# Fitting a nanobody to the sulfur relay protein DsrH

The target is DsrH, a small sulfur relay protein from Thalassotalea. The sequence used here may represent one domain of it.

Target sequence: MSTLHLIRGSALNNNFDHYQSLVSVDDDVILMDDGCYNVNILWLATLSTNRIFVVTEHMQARGLTVPEGVMEITAKQLPKQLFKHTNNITWT

The binder is a nanobody of 123 residues, with three variable loops, CDR1 to CDR3, on a supporting framework.

Starting nanobody: QVQLQESGGGLVQAGSSLRLACAATGSIADMDLLGWYRQAPGKQRGMVAIILKRGNTHYADSVKGRFTISRDNAKNTVYLQMNSLKPEDTATYYCHAMKIVSTDEVVDAYDYWGQGTQVTVSS

Backbone model:
């Protein structure tokens, strides 16, 4: 029983503290849209899960480099990633 | 199929050191991420230390400077050196491995967990 966390906004501009406590070790995290700016893994390393993905095209559009330990998914792969979980939480 | 088994836990006094070992039945050299997690009674399982395939490490703030993760691919073993132990380090410690498998359609991560070893630090 796992949750997909969709992070669409930057932690620099949003208070995500209440969302962070909802992340379990079995959950997936996808950084997309402006959520890609969270690739500074300092606060990501405080999450309970290491299953962290970024959308390749969204990273490229922002000129961002994918750090080691973060998985890439393409926009083509995204629909199946979204449907792997029955429960989703979006962070804006 | 990878199986992980922790060892090296025990009851120690505050300020002591312990070294945890995690023996694997499959190759850890193929794993994308190896780590140690811990869970104290009444708390969620939390990351303690991780080591990435290329050797970068990350630590929880509460253990930085005191704990060191390492691996020995030839012995198929992951270690956690724990120095200056505190009562708040008391927990069950779990070895973790993650393998990423990518296809044209999906990217999956497979997690492997050990059974856990108890570390108890008395004041």
């Amino acid at each position: 029983m796992s949750t997909l966390h969709l992070i669409r906004g930057s932690a620099l501009n949003n208070n995500f503290d209440h969302y962070q406590s909802l992340v379990s070790v079995d959950d997936d995290v996808i950084l997309m849209d402006d959520g890609c700016y969270n690739v500074n893994i300092l606060w990501l390393a405080t999450l309970s899960t290491n299953r962290i993905f970024v959308v390749t095209e969204h990273m490229q559009a922002r000129g961002l480099t994918v750090p080691e330990g973060v998985m890439e998914i393409t926009a083509k792969q995204l629909p199946k990633q979204l449907f792997k979980h029955t429960n989703n939480i979006t962070w804006t | 199929q990878v199986q992980l088994q922790e060892s090296g836990g025990g009851l120690v006094q505050a300020g002591s050191s312990l070294r945890l070992a995690c023996a694997a039945t499959g190759s850890i050299a193929d794993m994308d991420l190896l780590g140690w997690y811990r869970q104290a009674p009444g708390k969620q399982r939390g990351m303690v230390a991780i080591i990435l395939k290329r050797g970068n490490t990350h630590y929880a703030d509460s253990v930085k400077g005191r704990f060191t993760i390492s691996r020995d691919n030839a012995k198929n073993t992951v270690y956690l050196q724990m120095n200056s132990l505190k009562p708040e380090d008391t927990a069950t410690y779990y070895c973790h491995a993650m393998k990423i498998v990518s296809t044209d359609e999906v990217v999956d991560a497979y997690d492997y967990w050990g059974q856990g070893t108890q570390v108890t630090v008395s004041s």

The site on DsrH combines strand residues F53, M71 and I73, loops carrying V25, A45, N50, R51, E68 and G69, and a helical stretch with Q77, K80, Q81 and K84. Both chains are numbered sequentially, with no antibody numbering scheme.

Every structure and binding effect described here is computed, and none has been measured. Each step makes one or more mutations in the incumbent, the best nanobody so far, and is judged against it.

## Around the target's N50 and M71

Step 1. What happens when I50S and H58W in CDR2 are combined with I100L in CDR3?

Prediction: The modelled interaction gets weaker. In the starting design, the binder's I50 grazes the target's N50, its H58 has no consistent partner, and its I100 rests against the target's M71. The variant has no reliable placement on DsrH, so its contacts cannot be read and no single mutation can be blamed. The starting design remains the incumbent.

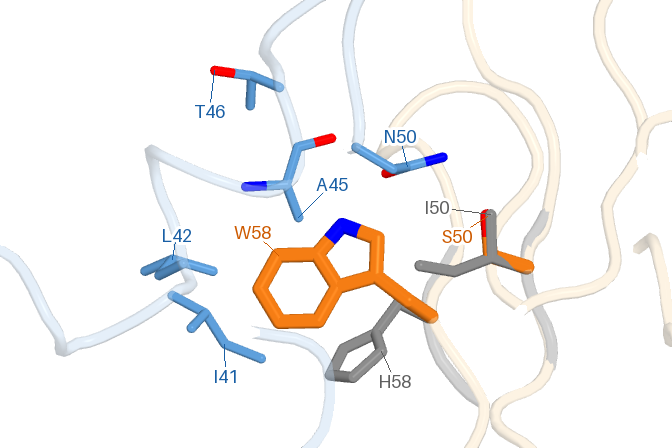
H58W and I50S overlaid on the earlier pose near the target's I41, A45 and N50, with old side chains gray, new ones orange and target residues blue. In every panel, a dashed line is a polar contact in that particular model; the description keeps to bonds found in a majority of the models.

Step 2. How does the nanobody respond to L33A in CDR1 together with A109S in CDR3?

Prediction: It is expected to bind more weakly, and the pair is dropped. The binder's L33 lies against the target's N50, while A109 touches the target's R51 and M71 and makes a backbone hydrogen bond with R51. Shortening the leucine or making the alanine polar could each loosen the fit, but the variant's pose is too uncertain to tell.

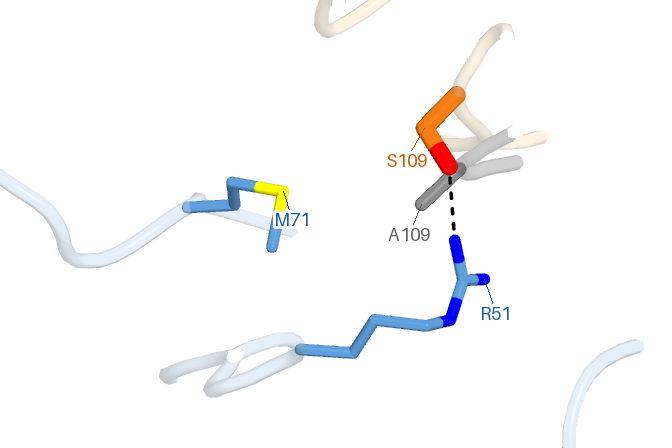
A109S beside the target's R51 and M71.

Step 3. What about L33G, paired with D104S in CDR3?

Prediction: Computed binding weakens, and the starting design stays. Glycine removes the side chain that meets the target's N50, whereas the binder's D104 only brushes the target's Q77. Again no dependable pose emerges. Both variants that shrink L33 lose ground, which suggests that its bulk is useful, although neither changes it alone.

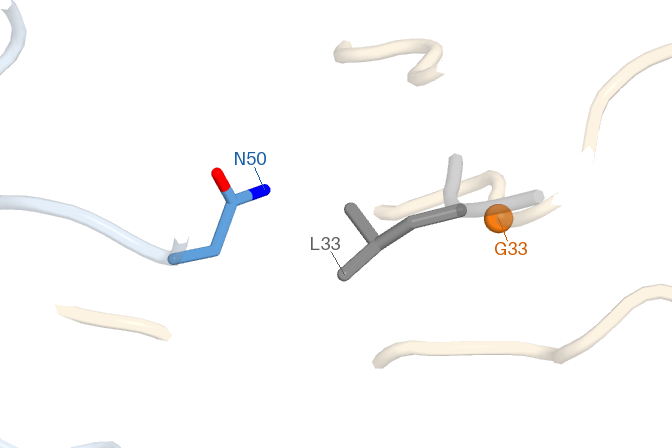
L33G next to the target's N50.

## CDR3 along the target's strands and helix

Step 4. What does S102N do on its own in CDR3?

Prediction: The modelled interaction gets stronger, making this the new incumbent. The binder's serine hardly reaches the target's Q77, but asparagine forms a hydrogen bond with it. An amide reaches farther than serine's hydroxyl and can both donate and accept hydrogen bonds, which suits a glutamine partner. The binder's V106 also settles against the target's Q81 and K84, so part of the gain may come from how the loop sits.

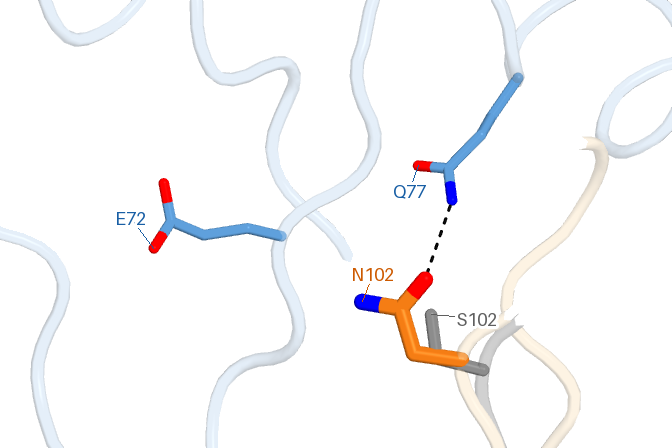
S102N with the target's E72 and Q77.

Step 5. How does a tryptophan fare nearby, in I100W?

Prediction: This variant is predicted to bind more tightly and is carried forward. Isoleucine touches only the target's M71, while tryptophan spreads across R51, F53, V70 and M71. Its broad ring system probably helps by covering more of this largely nonpolar surface.

The rest of the loop adjusts. The binder's N102 gains contact with the target's M71 and a hydrogen bond to the backbone of E72, and the binder's V107 reaches the target's Q77. Meanwhile, the binder's V106 lets go of the target's K80, Q81 and K84.

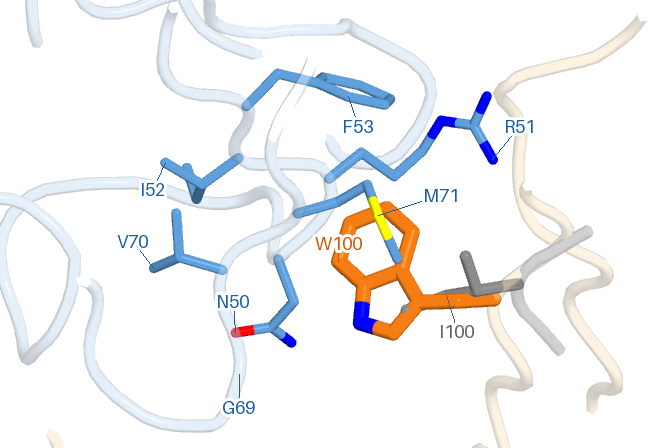
I100W among the target's R51, F53, V70 and M71.

Step 6. What is the effect of another aromatic residue in CDR3, through V107F?

Prediction: The computed interaction becomes weaker, so valine stays. The binder's V107 sits against the target's F53, I73 and Q77, with a backbone hydrogen bond to K84. Phenylalanine keeps all of these except Q77 and adds M71. That exchange does not obviously explain the loss, though the ring may be too bulky to sit comfortably here.

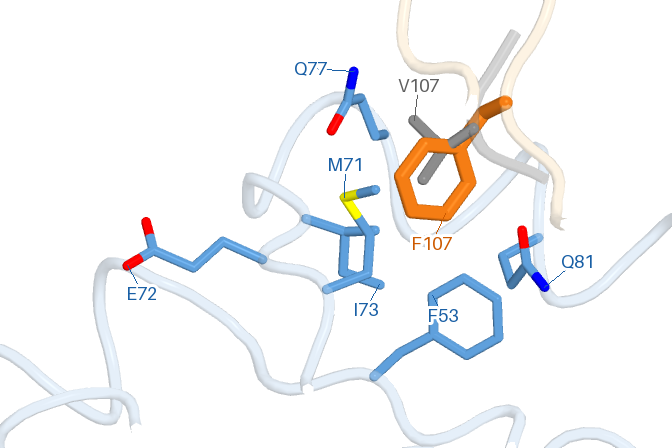
V107F near the target's F53, M71, I73 and Q77.

Step 7. And what of leucine at the same position, V107L?

Prediction: The nanobody is predicted to bind more weakly, and the incumbent holds. Leucine touches the target's M71 and I73 but gives up F53 and Q77, and its backbone hydrogen bond moves from K84 to Q81. The binder's V106 regains the target's K80 and K84, but the binder's N102 loses its links to the target's M71 and E72. With both larger replacements behind, the likely lesson is that this spot suits valine's compact, branched shape.

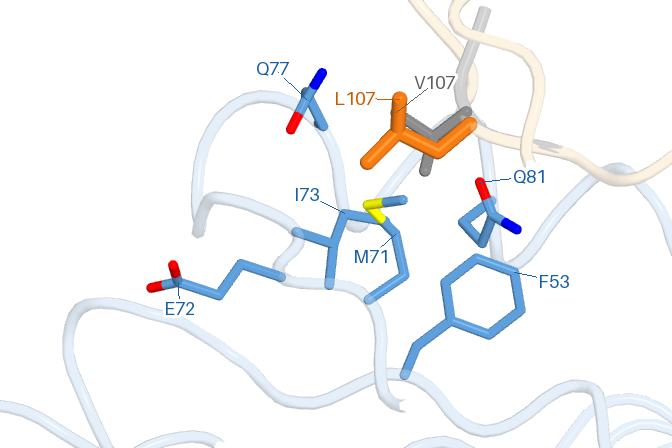
V107L near the target's F53, M71, I73 and Q81.

Step 8. What follows when CDR3 takes V106T and A109P together?

Prediction: Modelled binding strengthens, and both mutations enter the incumbent. The binder's V106 has no steady partner at this point, whereas threonine lies against the target's K80, Q81 and K84. Proline has no backbone NH to donate, and alanine's hydrogen bond to the target's R51 disappears, but the ring nestles against R51, F53 and M71.

The binder's W100 shifts from the target's R51 and F53 toward G69, and its N102 leaves the target's M71. The binder's E105 gains contact with the target's K80, and its N56 hydrogen-bonds to the target's E68. Threonine may suit the polar helix, and proline may fill space while stiffening the loop, but this step cannot divide the credit.

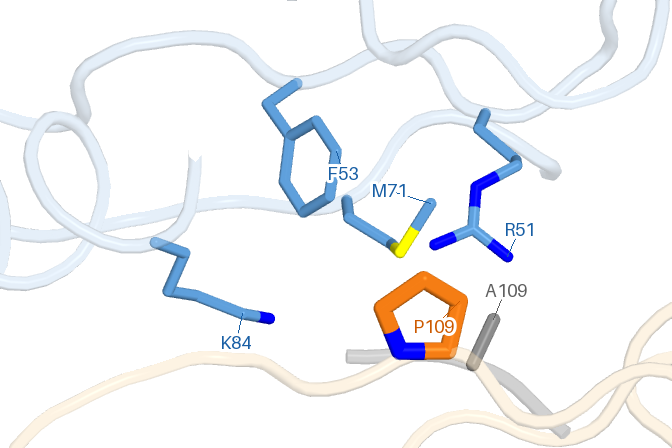
A109P with the target's R51, F53, M71 and K84.

Step 9. What if position 109 reverts through P109A, while D104Y is added?

Prediction: The pair weakens the modelled interaction and is set aside. Alanine recovers the backbone hydrogen bond to the target's R51 and still touches that residue, but loses F53 and M71. At binder position 104, tyrosine only skims the target's Q77, as aspartate does. The lost nonpolar contact is the more visible explanation, although the two mutations are not separated.

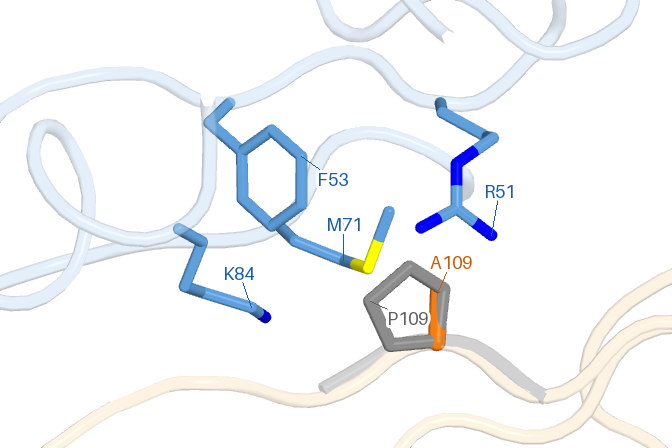
P109A with the target's R51, F53, M71 and K84.

Step 10. How does a charged residue do there, with P109E alone?

Prediction: The nanobody is expected to bind far more weakly, and proline is retained. Its snug contact with the target's R51, F53 and M71 gives way to a model with no trustworthy pose. Glutamate might seem a natural partner for R51, but it would also put a charge against nonpolar F53 and M71 and remove the ring's restraint on the backbone. Either could account for the large loss.

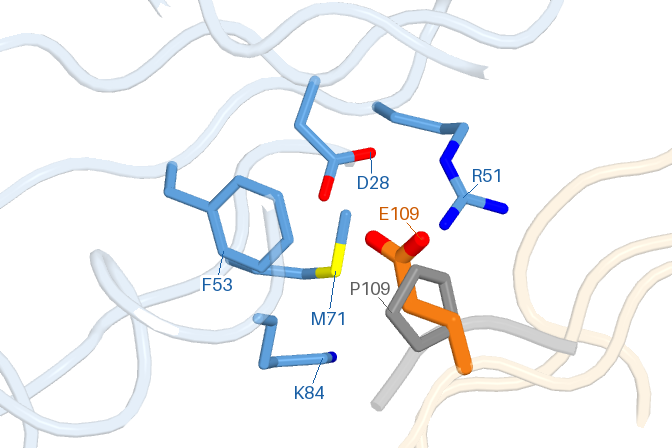
P109E overlaid on the earlier pose, near the target's D28, R51, F53, M71 and K84.

## The polar rim of the site

Step 11. What comes of combining D32N in CDR1 with K99R and D104Y in CDR3?

Prediction: The variant is predicted to bind more tightly, and all three mutations are kept. The contacts do not explain why. Binder positions 32 and 99 have no steady partner before or after, position 104 stays at the fringe of the target's Q77, and the binder's N56 loses its hydrogen bond to the target's E68.

No one mutation earns the credit. Still, D104Y is tolerated in this company, which adds to the suspicion that P109A caused the loss in step 9.

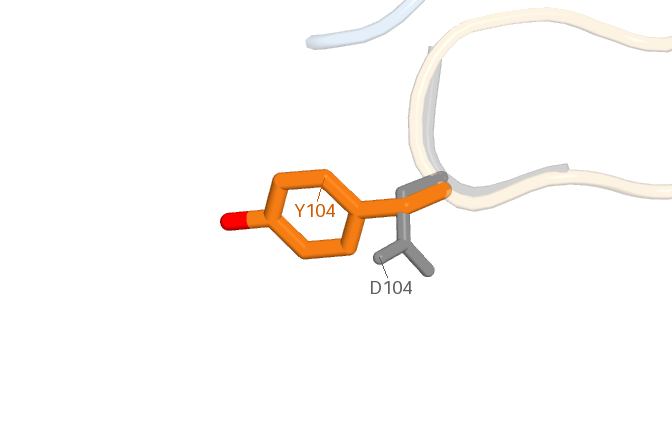
D104Y, with no target residue close enough to be drawn.

Step 12. How do Y59L in CDR2, plus T103I and D108E in CDR3, affect the complex?

Prediction: The modelled interaction gets much weaker, and none of the three is adopted. Binder position 59 has no regular target contact in either form. Position 103 keeps its backbone hydrogen bond to the target's Q77, and position 108 keeps its salt bridge with the target's K84. The only contact lost is between the binder's T106 and the target's Q81, which seems too little to explain so large a drop.

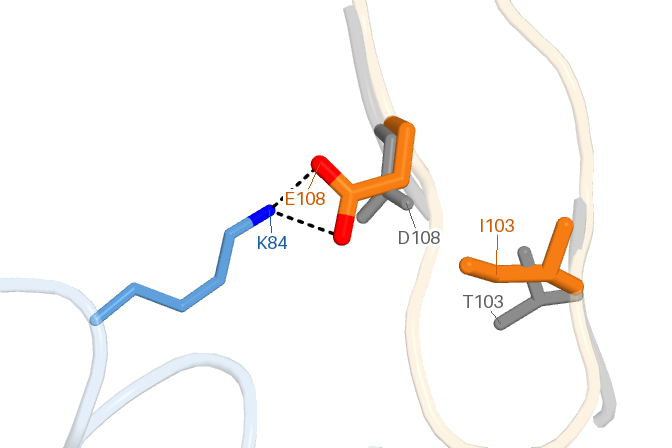
T103I and D108E, shown with the target's K84.

Step 13. What does E105T in CDR3 change?

Prediction: Weaker binding is computed, so glutamate stays. The binder's E105 both lies along the target's K80 and forms a salt bridge with it. Threonine still touches K80 but cannot pair with its charge, and the neighbouring T106 slips off the target's Q81. Charge, length and branching all change at once, so this step cannot say which matters.

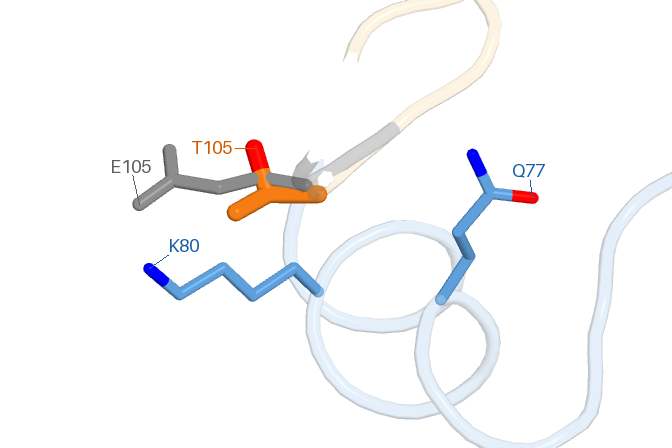
E105T beside the target's Q77 and K80.

Step 14. Over in CDR2, what is the result of R54Y?

Prediction: Modelled binding is about the same, and the incumbent is unchanged. Tyrosine gives up arginine's salt bridge with the target's E68 but preserves the close contact and the backbone hydrogen bond. The binder's N56 also regains its hydrogen bond to E68. That may compensate, or the salt bridge may simply contribute little.

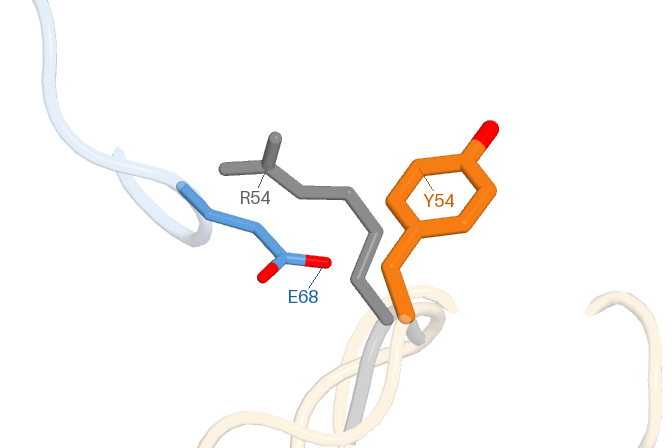
R54Y next to the target's E68.

Step 15. What does D108E do without the other mutations of step 12?

Prediction: It weakens the computed interaction, so aspartate remains. The salt bridge with the target's K84 survives, but the neighbours rearrange. The binder's T106 gains hydrogen bonds to the target's Q81 and K84 while losing its close fit against Q81, and the binder's E105 no longer lies along the target's K80. The extra methylene plausibly nudges the loop out of place. This loss is smaller than in step 12, suggesting that Y59L, T103I or both added to that one.

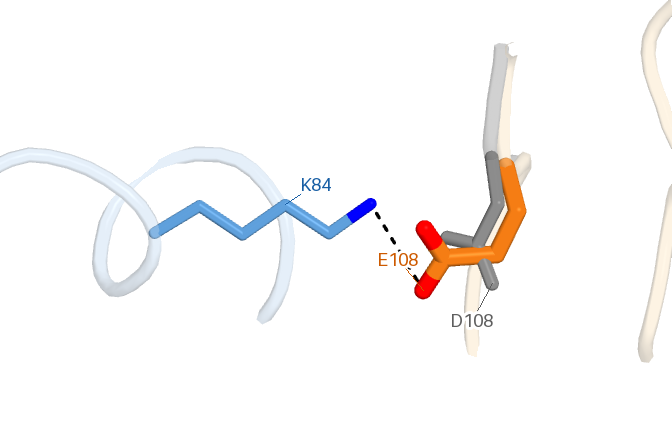
D108E facing the target's K84.

Step 16. How does methionine compare with glutamate, in E105M?

Prediction: The modelled interaction holds roughly level, and the incumbent keeps E105. Methionine loses the salt bridge but still lies against the target's K80, with no contacts lost elsewhere. Missing charge alone is therefore unlikely to explain step 13. Glutamate and methionine are both longer and more flexible than threonine, which may let them follow lysine's hydrocarbon stem without disturbing the loop.

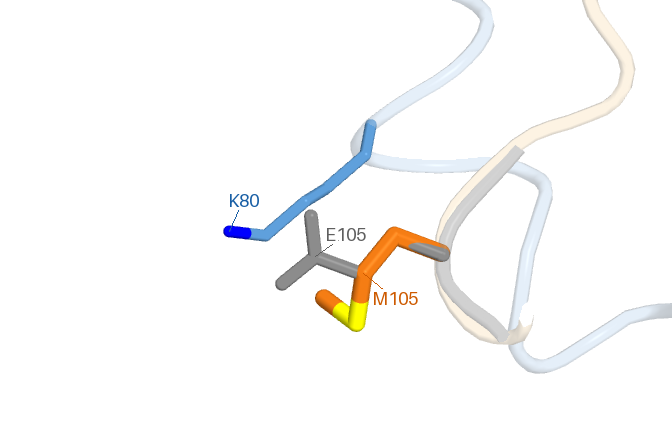
E105M alongside the target's K80.

Step 17. What does H58Y do in CDR2?

Prediction: Computed binding hardly changes, and histidine stays. Neither side chain makes a lasting contact with DsrH, consistent with a position that contributes little directly.

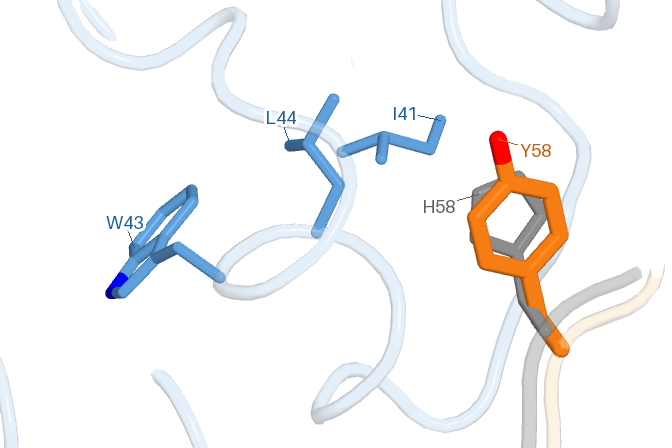
H58Y near the target's I41, W43 and L44.

## The whole interface

The best design overall comes from step 11 and carries D32N, K99R, I100W, S102N, D104Y, V106T and A109P. It is predicted to bind far more tightly than the starting nanobody, and its interface is modelled with confidence.

Final nanobody: QVQLQESGGGLVQAGSSLRLACAATGSIADMNLLGWYRQAPGKQRGMVAIILKRGNTHYADSVKGRFTISRDNAKNTVYLQMNSLKPEDTATYYCHAMRWVNTYETVDPYDYWGQGTQVTVSS

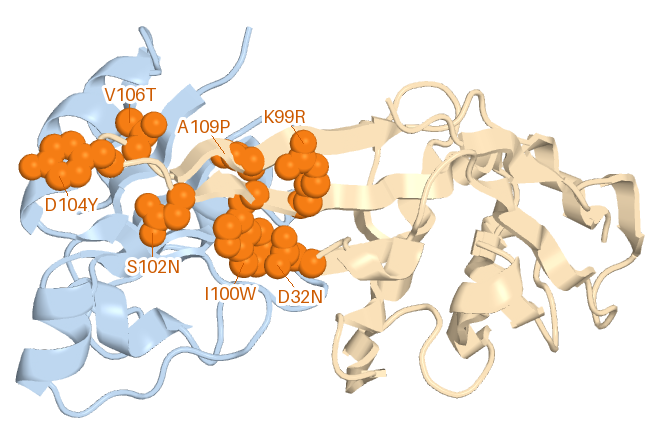
The final complex, with the target pale blue, the binder pale orange and side chains that differ from the start shown as orange spheres.

## What DsrH wants from a binder

The predictions favor a CDR3 that covers the target's F53, M71 and I73 with well-fitted nonpolar side chains. That means a broad tryptophan at binder position 100, a compact valine at 107 and, probably, proline at 109.

Along the target's helix, they favor asparagine at binder position 102 to pair with Q77, and a short aspartate at 108 to pair with K84. A long, flexible side chain at 105 suits the target's K80, whether charged or not. Threonine at 106 fits against the helix, though it is only introduced alongside proline.

Around this core, the binder's L33 and Y37 meet the target's N50, its R45 and W113 meet the target's V25, and its D111 pairs with the target's R51. Of these, only L33 is varied. CDR2 holds the target's E68 partly through its backbone, and accepts arginine or tyrosine at binder position 54.

The predictions argue against enlarging V107, lengthening D108, putting threonine at 105 and, most strongly, putting glutamate at 109. Shrinking L33 also looks risky. On this surface, the size and shape of a side chain often appear to matter more than its ability to form a salt bridge.